# Recognition of a Streptomyces pentapeptide repeat protein by a helical minibinder

A loop tyrosine marked the binding site on the target, a pentapeptide repeat-containing protein from Streptomyces. A histidine lay nearby, and farther along the surface, arginines bordered a patch of methionine, alanine and valine. An 85-residue minibinder spanned these features with its second and third helices. All structures and binding effects described here were computed, and none was tested by experiment.

Target sequence: MSTPPDDTGHETELRDRWSRPENADVLAALREALVGGGDWRGLLREWSQPWGTDNDLGGIPLAGTDLTGKDLKGVYLAYADLRECSLSGCDLSDASLTGADLSGAVLTGATLTGVNAGLCDLTGAELGDVRADDAVLARARLVRATLRGASLRRARLMAADLTDADLTDADLSSAVLVGAKTDGAVMSGTRLEGVRGGSLRP

Starting binder: MEEIQKLMEEFIAKLLKAAKTGSDDDAEAEKAMNENNQAFIDFFEENGEDKISEENMERVKDLFARLLKAIEREYYERMKRKAEE

Co-folded model of the target and the binder:
């Protein structure tokens, strides 16, 4: 019998915990509090005893949820299911989104400054005018993402997939694109001063 | 081919070391991560991104993904330890 990779076990446990019957009530309460502006951090502190963490939403199934304008600064959302969420205007600064599924999400005008979003899936996401300076997007999927007017100064996009992404008027000044795919990306008006790597110019 | 494989193994070792830093100082952990990111950048710039076969590039990207997952797991464990205190 082979031992699963440690990291796969971590991801699986973060997701599976929300499917356990003993957590059904807290998941429902968290969803309601997140949407309605309730004290979801307090719910997490009670749920995470004895450690009392107030930000651990890792693996949470929130697909299609309207979180517009919410304060999610520093939240742990690694491996969360955020497909097609409404996250416009959210403060996700310094959040952990490693491996999260954000495909089809709307993040227009969100603050993603310093976010850790390596391995996340942003396929088809709407990221117009996001503030993502210093974001970590290593190995992120940004296939067909809309990043019009996005600020990505000093963003770490190593090995990211930007195939067919729309980067019109985005600011990628000093971003790192080593190993990134940019096939079909639209770069009209894109600022590229100091960019490292990537096949951005023939 | 064997030269590229060796270089890949060296970068993987550096990246895995960064994932297991265990530093209790966030500034020191960030510095170590920046140094290993720079090694990753230097590897691709020295060898030419367009001169690495698609198969080898996918191998490097897959191993990079393993590193990122390991770093995230360590971050989670540190986050839980800090809450306990």
């Amino acid at each position: 019998m082979s031992t699963p990779p440690d990291d796969t076990g971590h991801e699986t446990e973060l997701r599976d915990r929300w499917s356990r019957p003993e957590n059904a009530d807290v998941l429902a309460a968290l969803r309601e509090a997140l949407v309605g502006g309730g004290d979801w951090r307090g719910l997490l502190r009670e749920w995470s005893q004895p450690w009392g963490t107030d930000n651990d939403l890792g693996g949470i199934p929130l697909a299609g949820t309207d979180l517009t304008g919410k304060d999610l600064k520093g939240v742990y959302l690694a491996y969360a299911d955020l497909r097609e969420c409404s996250l416009s205007g959210c403060d996700l600064s310094d959040a952990s989104l490693t491996g999260a599924d954000l495909s089809g999400a709307v993040l227009t005008g969100a603050t993603l400054t310093g976010v850790n979003a390596g391995l996340c899936d942003l396929t088809g996401a709407e990221l117009g005018d996001v503030r993502a300076d210093d974001a970590v997007l290593a190995r992120a999927r940004l296939v067909r993402a809309t990043l019009r007017g996005a600020s990505l100064r000093r963003a770490r996009l190593m090995a990211a997939d930007l195939t067919d992404a729309d980067l019109t008027d985005a600011d990628l000044s000093s971003a790192v694109l080593v190993g990134a795919k940019t096939d079909g990306a639209v770069m009209s008006g894109t600022r590229l001063e100091g960019v490292r790597g990537g096949s951005l110019r023939p | 081919m064997e030269e590229i494989q060796k270089l890949m193994e060296e970068f993987i070792a550096k990246l895995l070391k960064a994932a297991k830093t265990g530093s209790d100082d966030d500034a020191e952990a960030e510095k170590a991560m920046n140094e290993n990111n720079q090694a990753f950048i230097d590897f691709f710039e020295e060898n030419g991104e367009d001169k690495i076969s698609e198969e080898n590039m996918e191998r490097v990207k897959d191993l990079f993904a393993r590193l990122l997952k390991a770093i995230e797991r360590e971050y989670y464990e540190r986050m839980k330890r800090k809450a306990e205190e």

Both chains had a tyrosine at position 76, and the target's was the landmark of the site. Each variant was made from the baseline, the best design up to that point, and compared with it.

## Helix 2 beside target Arg156

The mutation p.Asn37His was predicted to strengthen binding. Binder Asn37 had rested against target Met158, and histidine kept that contact while also touching and hydrogen-bonding to target Arg156. Its flat, polar ring plausibly suited this junction of charged and nonpolar surface. Elsewhere, binder Ala70 and Met79 gained contacts, and Glu84 left target Trp51. This variant became the baseline.

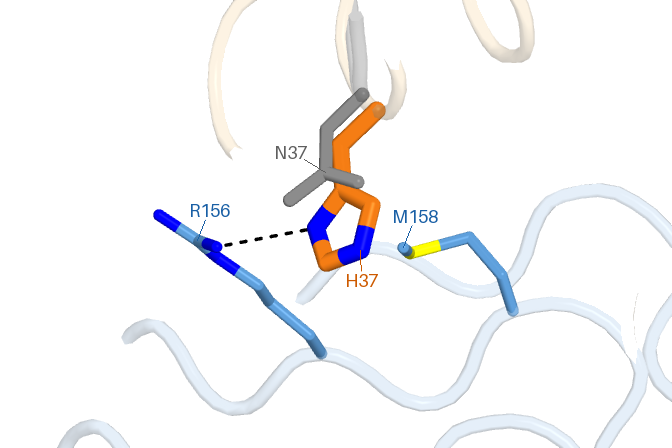
The p.Asn37His site, with the old side chain in gray, the new one in orange, and target Arg156 and Met158 in blue. Each close-up shows one of several predicted models, with close polar atoms joined by dashes; some don't hold up in repeat predictions, and the text doesn't count them.

One turn away, p.Asn34Lys left predicted binding about the same. Asparagine had hydrogen-bonded to target Arg156, whereas lysine found no lasting partner, so that bond appeared dispensable. The baseline kept Asn34.

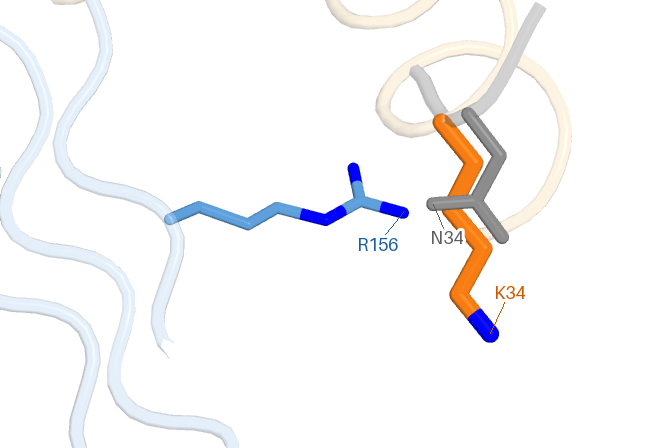
The p.Asn34Lys site beside target Arg156.

## Helix 3 around target His10 and Tyr76

With p.Leu63Trp and p.Tyr76Phe together, the design was about as likely to bind, by the model. Binder position 63 lost its contact with target Pro4. Phenylalanine at 76 gave up hydrogen bonds to target Arg17 and Asp56 but still lay against target His10, Leu14 and Tyr76. Neither mutation was retained.

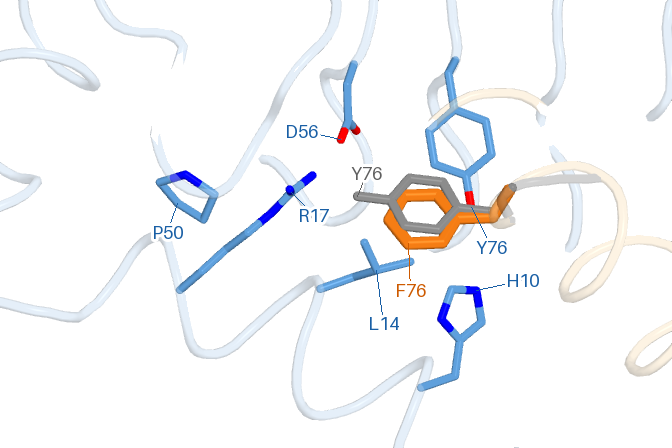
The p.Tyr76Phe site among target His10, Leu14, Arg17, Asp56 and Tyr76.

The charge reversal p.Glu72Lys was predicted to weaken binding severely. Binder Glu72 had formed hydrogen bonds with target His10 and Tyr76 and touched Ala78 and Thr98. With lysine, the binder could not be placed reliably, perhaps because an ammonium group cannot accept hydrogen bonds as a carboxylate does. Glu72 stayed.

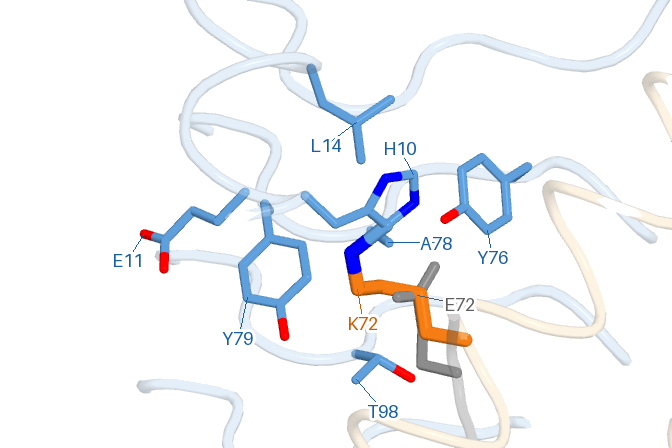
The p.Glu72Lys site with target His10, Tyr76, Ala78 and Thr98.

## The Met158 patch and the flanks of the interface

Combining p.Phe64Leu and p.Ile71Glu in helix 3 made binding more likely in the model. Leucine preserved phenylalanine's contacts with target Arg139 and Met158 but no longer reached Ala138, while neither residue at 71 engaged the target steadily. A smaller side chain may have fitted better at 64, or glutamate may have suited an exposed position, but the effects were not separated. Both mutations entered the baseline.

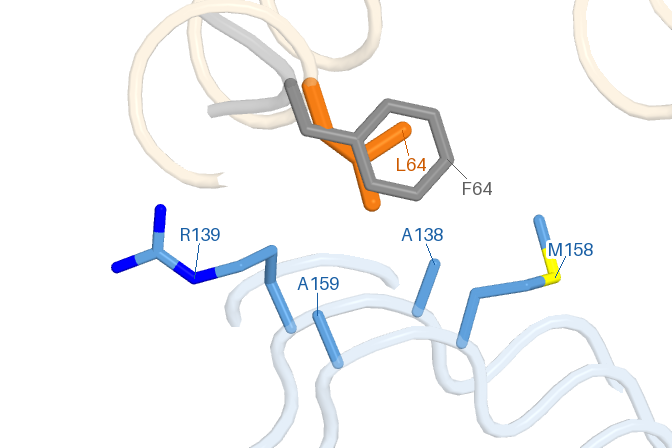
The p.Phe64Leu site with target Ala138, Arg139, Met158 and Ala159.

Toward the end of helix 3, p.Tyr75Asn with p.Glu84Asp made little difference to predicted binding. Binder Tyr75 had leaned on target Tyr76, whereas asparagine only grazed target Asn116. The shorter acid at 84 lost touch with target Trp51. Those contacts seemed to contribute little, and the baseline stood.

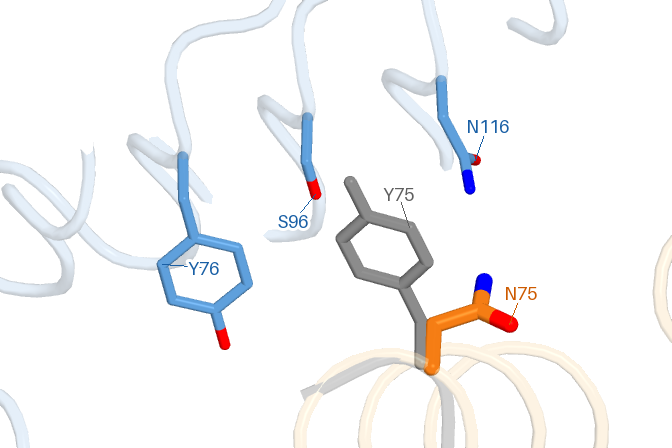
The p.Tyr75Asn site with target Tyr76, Ser96 and Asn116.

The variant carrying p.Phe44Tyr and p.Glu84Arg was expected to bind much as the baseline did. In helix 2, tyrosine kept the contact with target Val178 and added Gly179, while Arg84 did not maintain the contact with target Trp51. Binder Glu49 lost its hydrogen bonds to the target backbone at Gly179 and Gly198, possibly offsetting any gain. The pair was set aside.

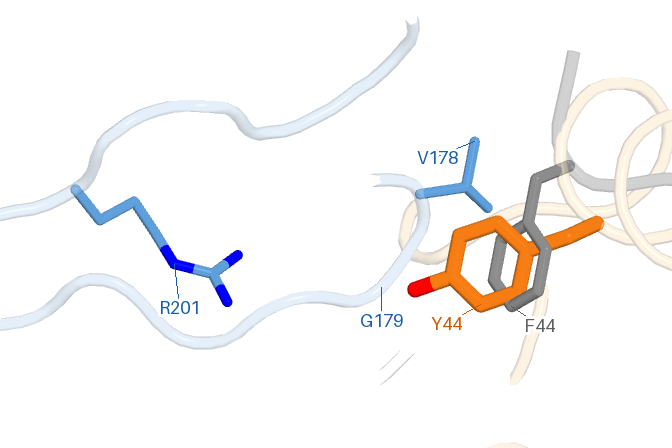
The p.Phe44Tyr site with target Val178, Gly179 and Arg201.

Introducing p.Lys69Tyr and p.Met79Ile into helix 3 had no clear effect on modelled binding. Lysine had touched target Asp7 and Leu119. Tyrosine kept Leu119, spread across target Pro4, Pro5, Asp6 and Tyr79, and hydrogen-bonded to the Pro4 backbone. Ile79 retained target Tyr76 but lost Thr53 and Asp56. Gains and losses may have cancelled, and neither mutation was carried forward.

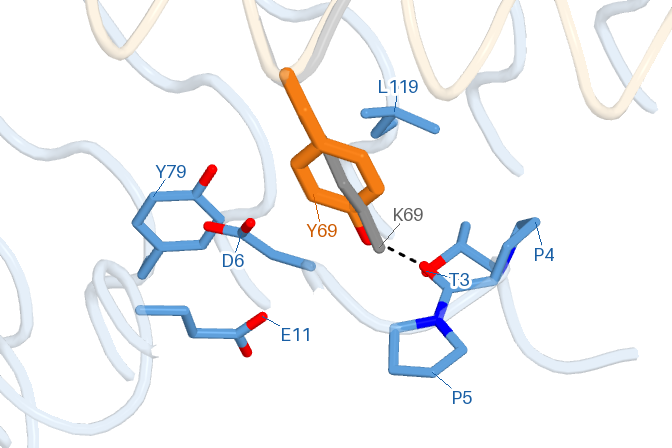
The p.Lys69Tyr site with target Pro4, Pro5, Asp6, Tyr79 and Leu119.

In the same helix, p.Asp62Glu with p.Leu64Tyr was predicted to weaken binding. Either acid at 62 merely brushed target Arg139. Tyrosine at 64 kept target Met158 and regained Ala138, but lost Arg139. A bulky ring with a polar tip may have fitted less well than leucine, although the paired mutation left the cause uncertain. The baseline was unchanged.

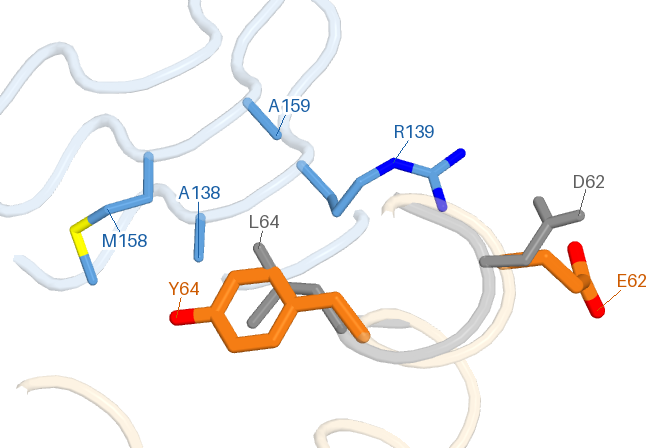
The p.Leu64Tyr and p.Asp62Glu sites with target Ala138, Arg139, Met158 and Ala159.

## Helix 1, behind the contact surface

By the model, p.Phe11Arg made the design more likely to bind. Neither side chain had a stable contact with the target. Elsewhere, binder Glu49 gained target Gly197 and binder Glu72 gained target Tyr79, while binder Phe40 and Lys69 lost target Met158 and Asp7, respectively. These small shifts did not clearly explain the result. Arg11 joined the baseline.

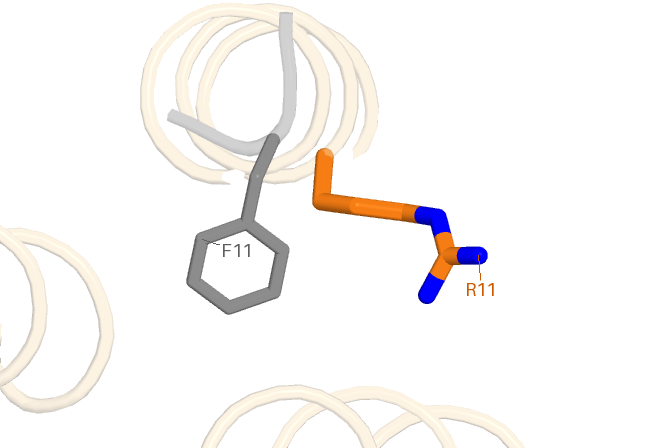
The p.Phe11Arg site, with the old binder overlaid on the new pose and no target residue near enough to draw.

## The polar surface facing helix 3

On its own, p.Tyr76Phe left predicted binding essentially unchanged. The hydrogen bond to target Asp56 disappeared, but the ring remained against target His10, Leu14 and Tyr76. As in the earlier pairing, the hydroxyl appeared unnecessary. The binder kept its tyrosine.

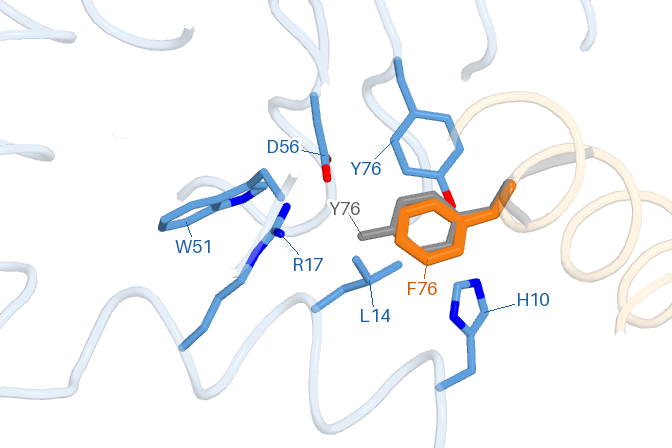
The p.Tyr76Phe site with target His10, Leu14, Asp56 and Tyr76.

The mutation p.Arg73Leu was neutral for modelled binding. Leucine preserved arginine's contact with target His10 and added Thr8, suggesting that this position did not require a charge. Binder Lys69 also gained a salt bridge to target Glu11, while binder Lys61 lost target Ala159. Arg73 remained.

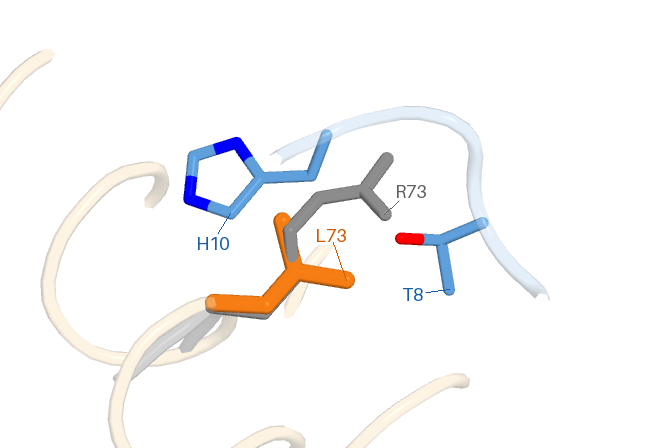
The p.Arg73Leu site beside target Thr8 and His10.

Together, p.Gln38Glu and p.Glu72Asp neither raised nor lowered the computed likelihood of binding appreciably. In helix 2, Glu38 turned a glancing contact with target Arg196 into a salt bridge. Asp72 lost target Ala78 and Tyr79 but maintained the hydrogen bonds to His10 and Tyr76. The pair was not adopted.

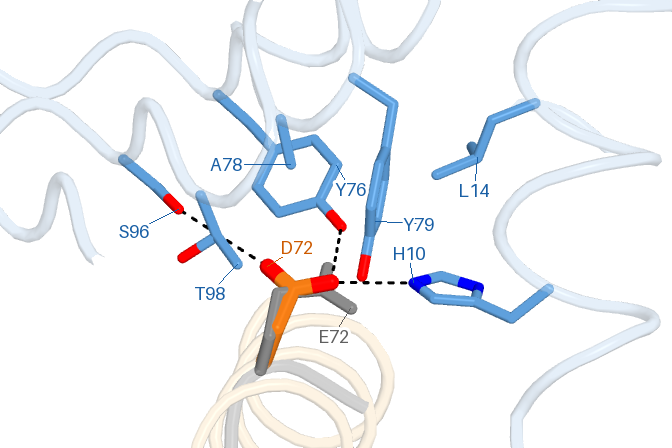
The p.Glu72Asp site with target His10, Tyr76, Ala78, Tyr79 and Thr98.

## Contacts near target Tyr76 and Arg156

Predicted binding held steady with p.Met79Lys, late in helix 3. Methionine had rested against target Tyr76, and lysine made no persistent contact, implying a minor role for this position. Met79 was kept.

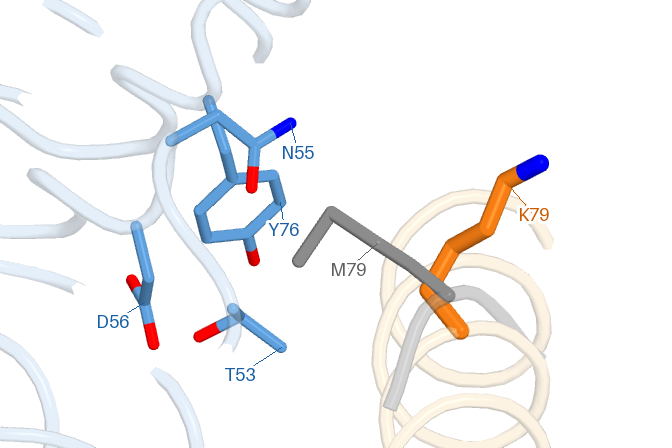
The p.Met79Lys site with target Thr53, Asn55, Asp56 and Tyr76.

In helix 2, p.Met33Leu gave a variant about as likely to bind as the baseline, by the model. Both nonpolar side chains only skimmed target Arg156, so little changed at the interface. The mutation was not retained.

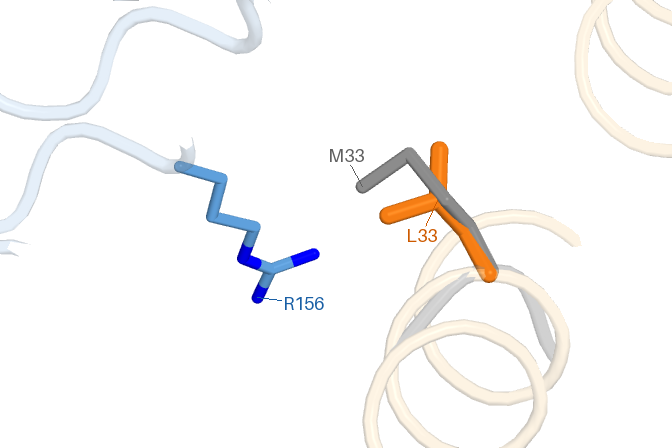
The p.Met33Leu site beside target Arg156.

Made alone, p.Glu72Asp produced no appreciable change in predicted binding. The shorter acid again gave up target Ala78 and Tyr79, while still touching Thr98 and hydrogen-bonding to His10 and Tyr76. Set against the lysine variant, this suggested that the carboxylate mattered more than side-chain length. The baseline kept Glu72.

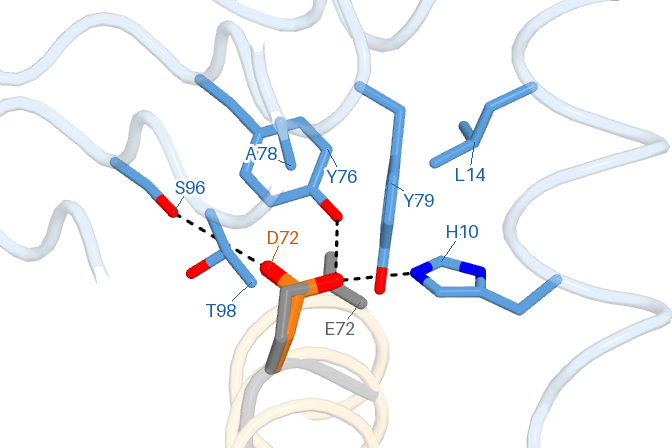
The p.Glu72Asp site among target His10, Tyr76, Ala78, Tyr79 and Thr98.

## The whole interface

The best design carried p.Phe11Arg, p.Asn37His, p.Phe64Leu and p.Ile71Glu. By the model, it was far more likely to bind than the starting design, and its interface was predicted with confidence.

Final binder: MEEIQKLMEERIAKLLKAAKTGSDDDAEAEKAMNENHQAFIDFFEENGEDKISEENMERVKDLLARLLKAEEREYYERMKRKAEE

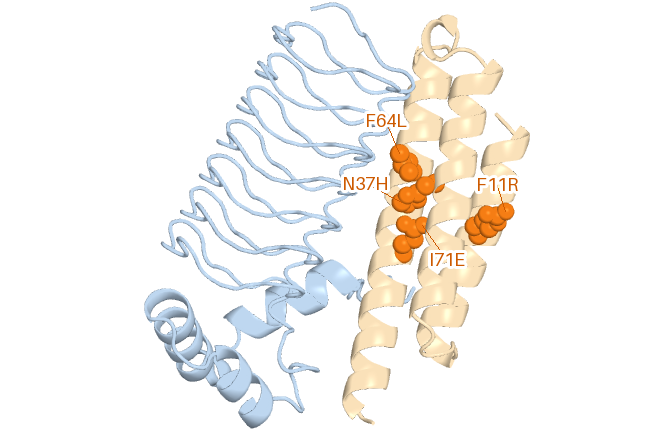
The final complex, with the target in pale blue, the binder in pale orange, and side chains that differ from the start as orange spheres.

The predictions favored an acid at binder position 72, either glutamate or aspartate, to hydrogen-bond with target His10 and Tyr76. Beside it, tyrosine and phenylalanine served about equally at binder position 76. Histidine was preferred to asparagine at 37, where it met target Arg156 and Met158. Designs with leucine at 64, against target Arg139 and Met158, fared better than those with an aromatic ring, though a second mutation accompanied each comparison. Away from the interface, arginine was favored over phenylalanine at 11, while Glu71 was never assessed alone.

Binder Ile41, Phe44 and Leu68 supplied further nonpolar contact, and Glu45, Glu49 and Lys61 made polar links, but their individual contributions were not isolated. The predictions argued most strongly against lysine at 72, and more tentatively against a bulky ring at 64. Extra peripheral contacts, even salt bridges, brought no evident gain in predicted binding.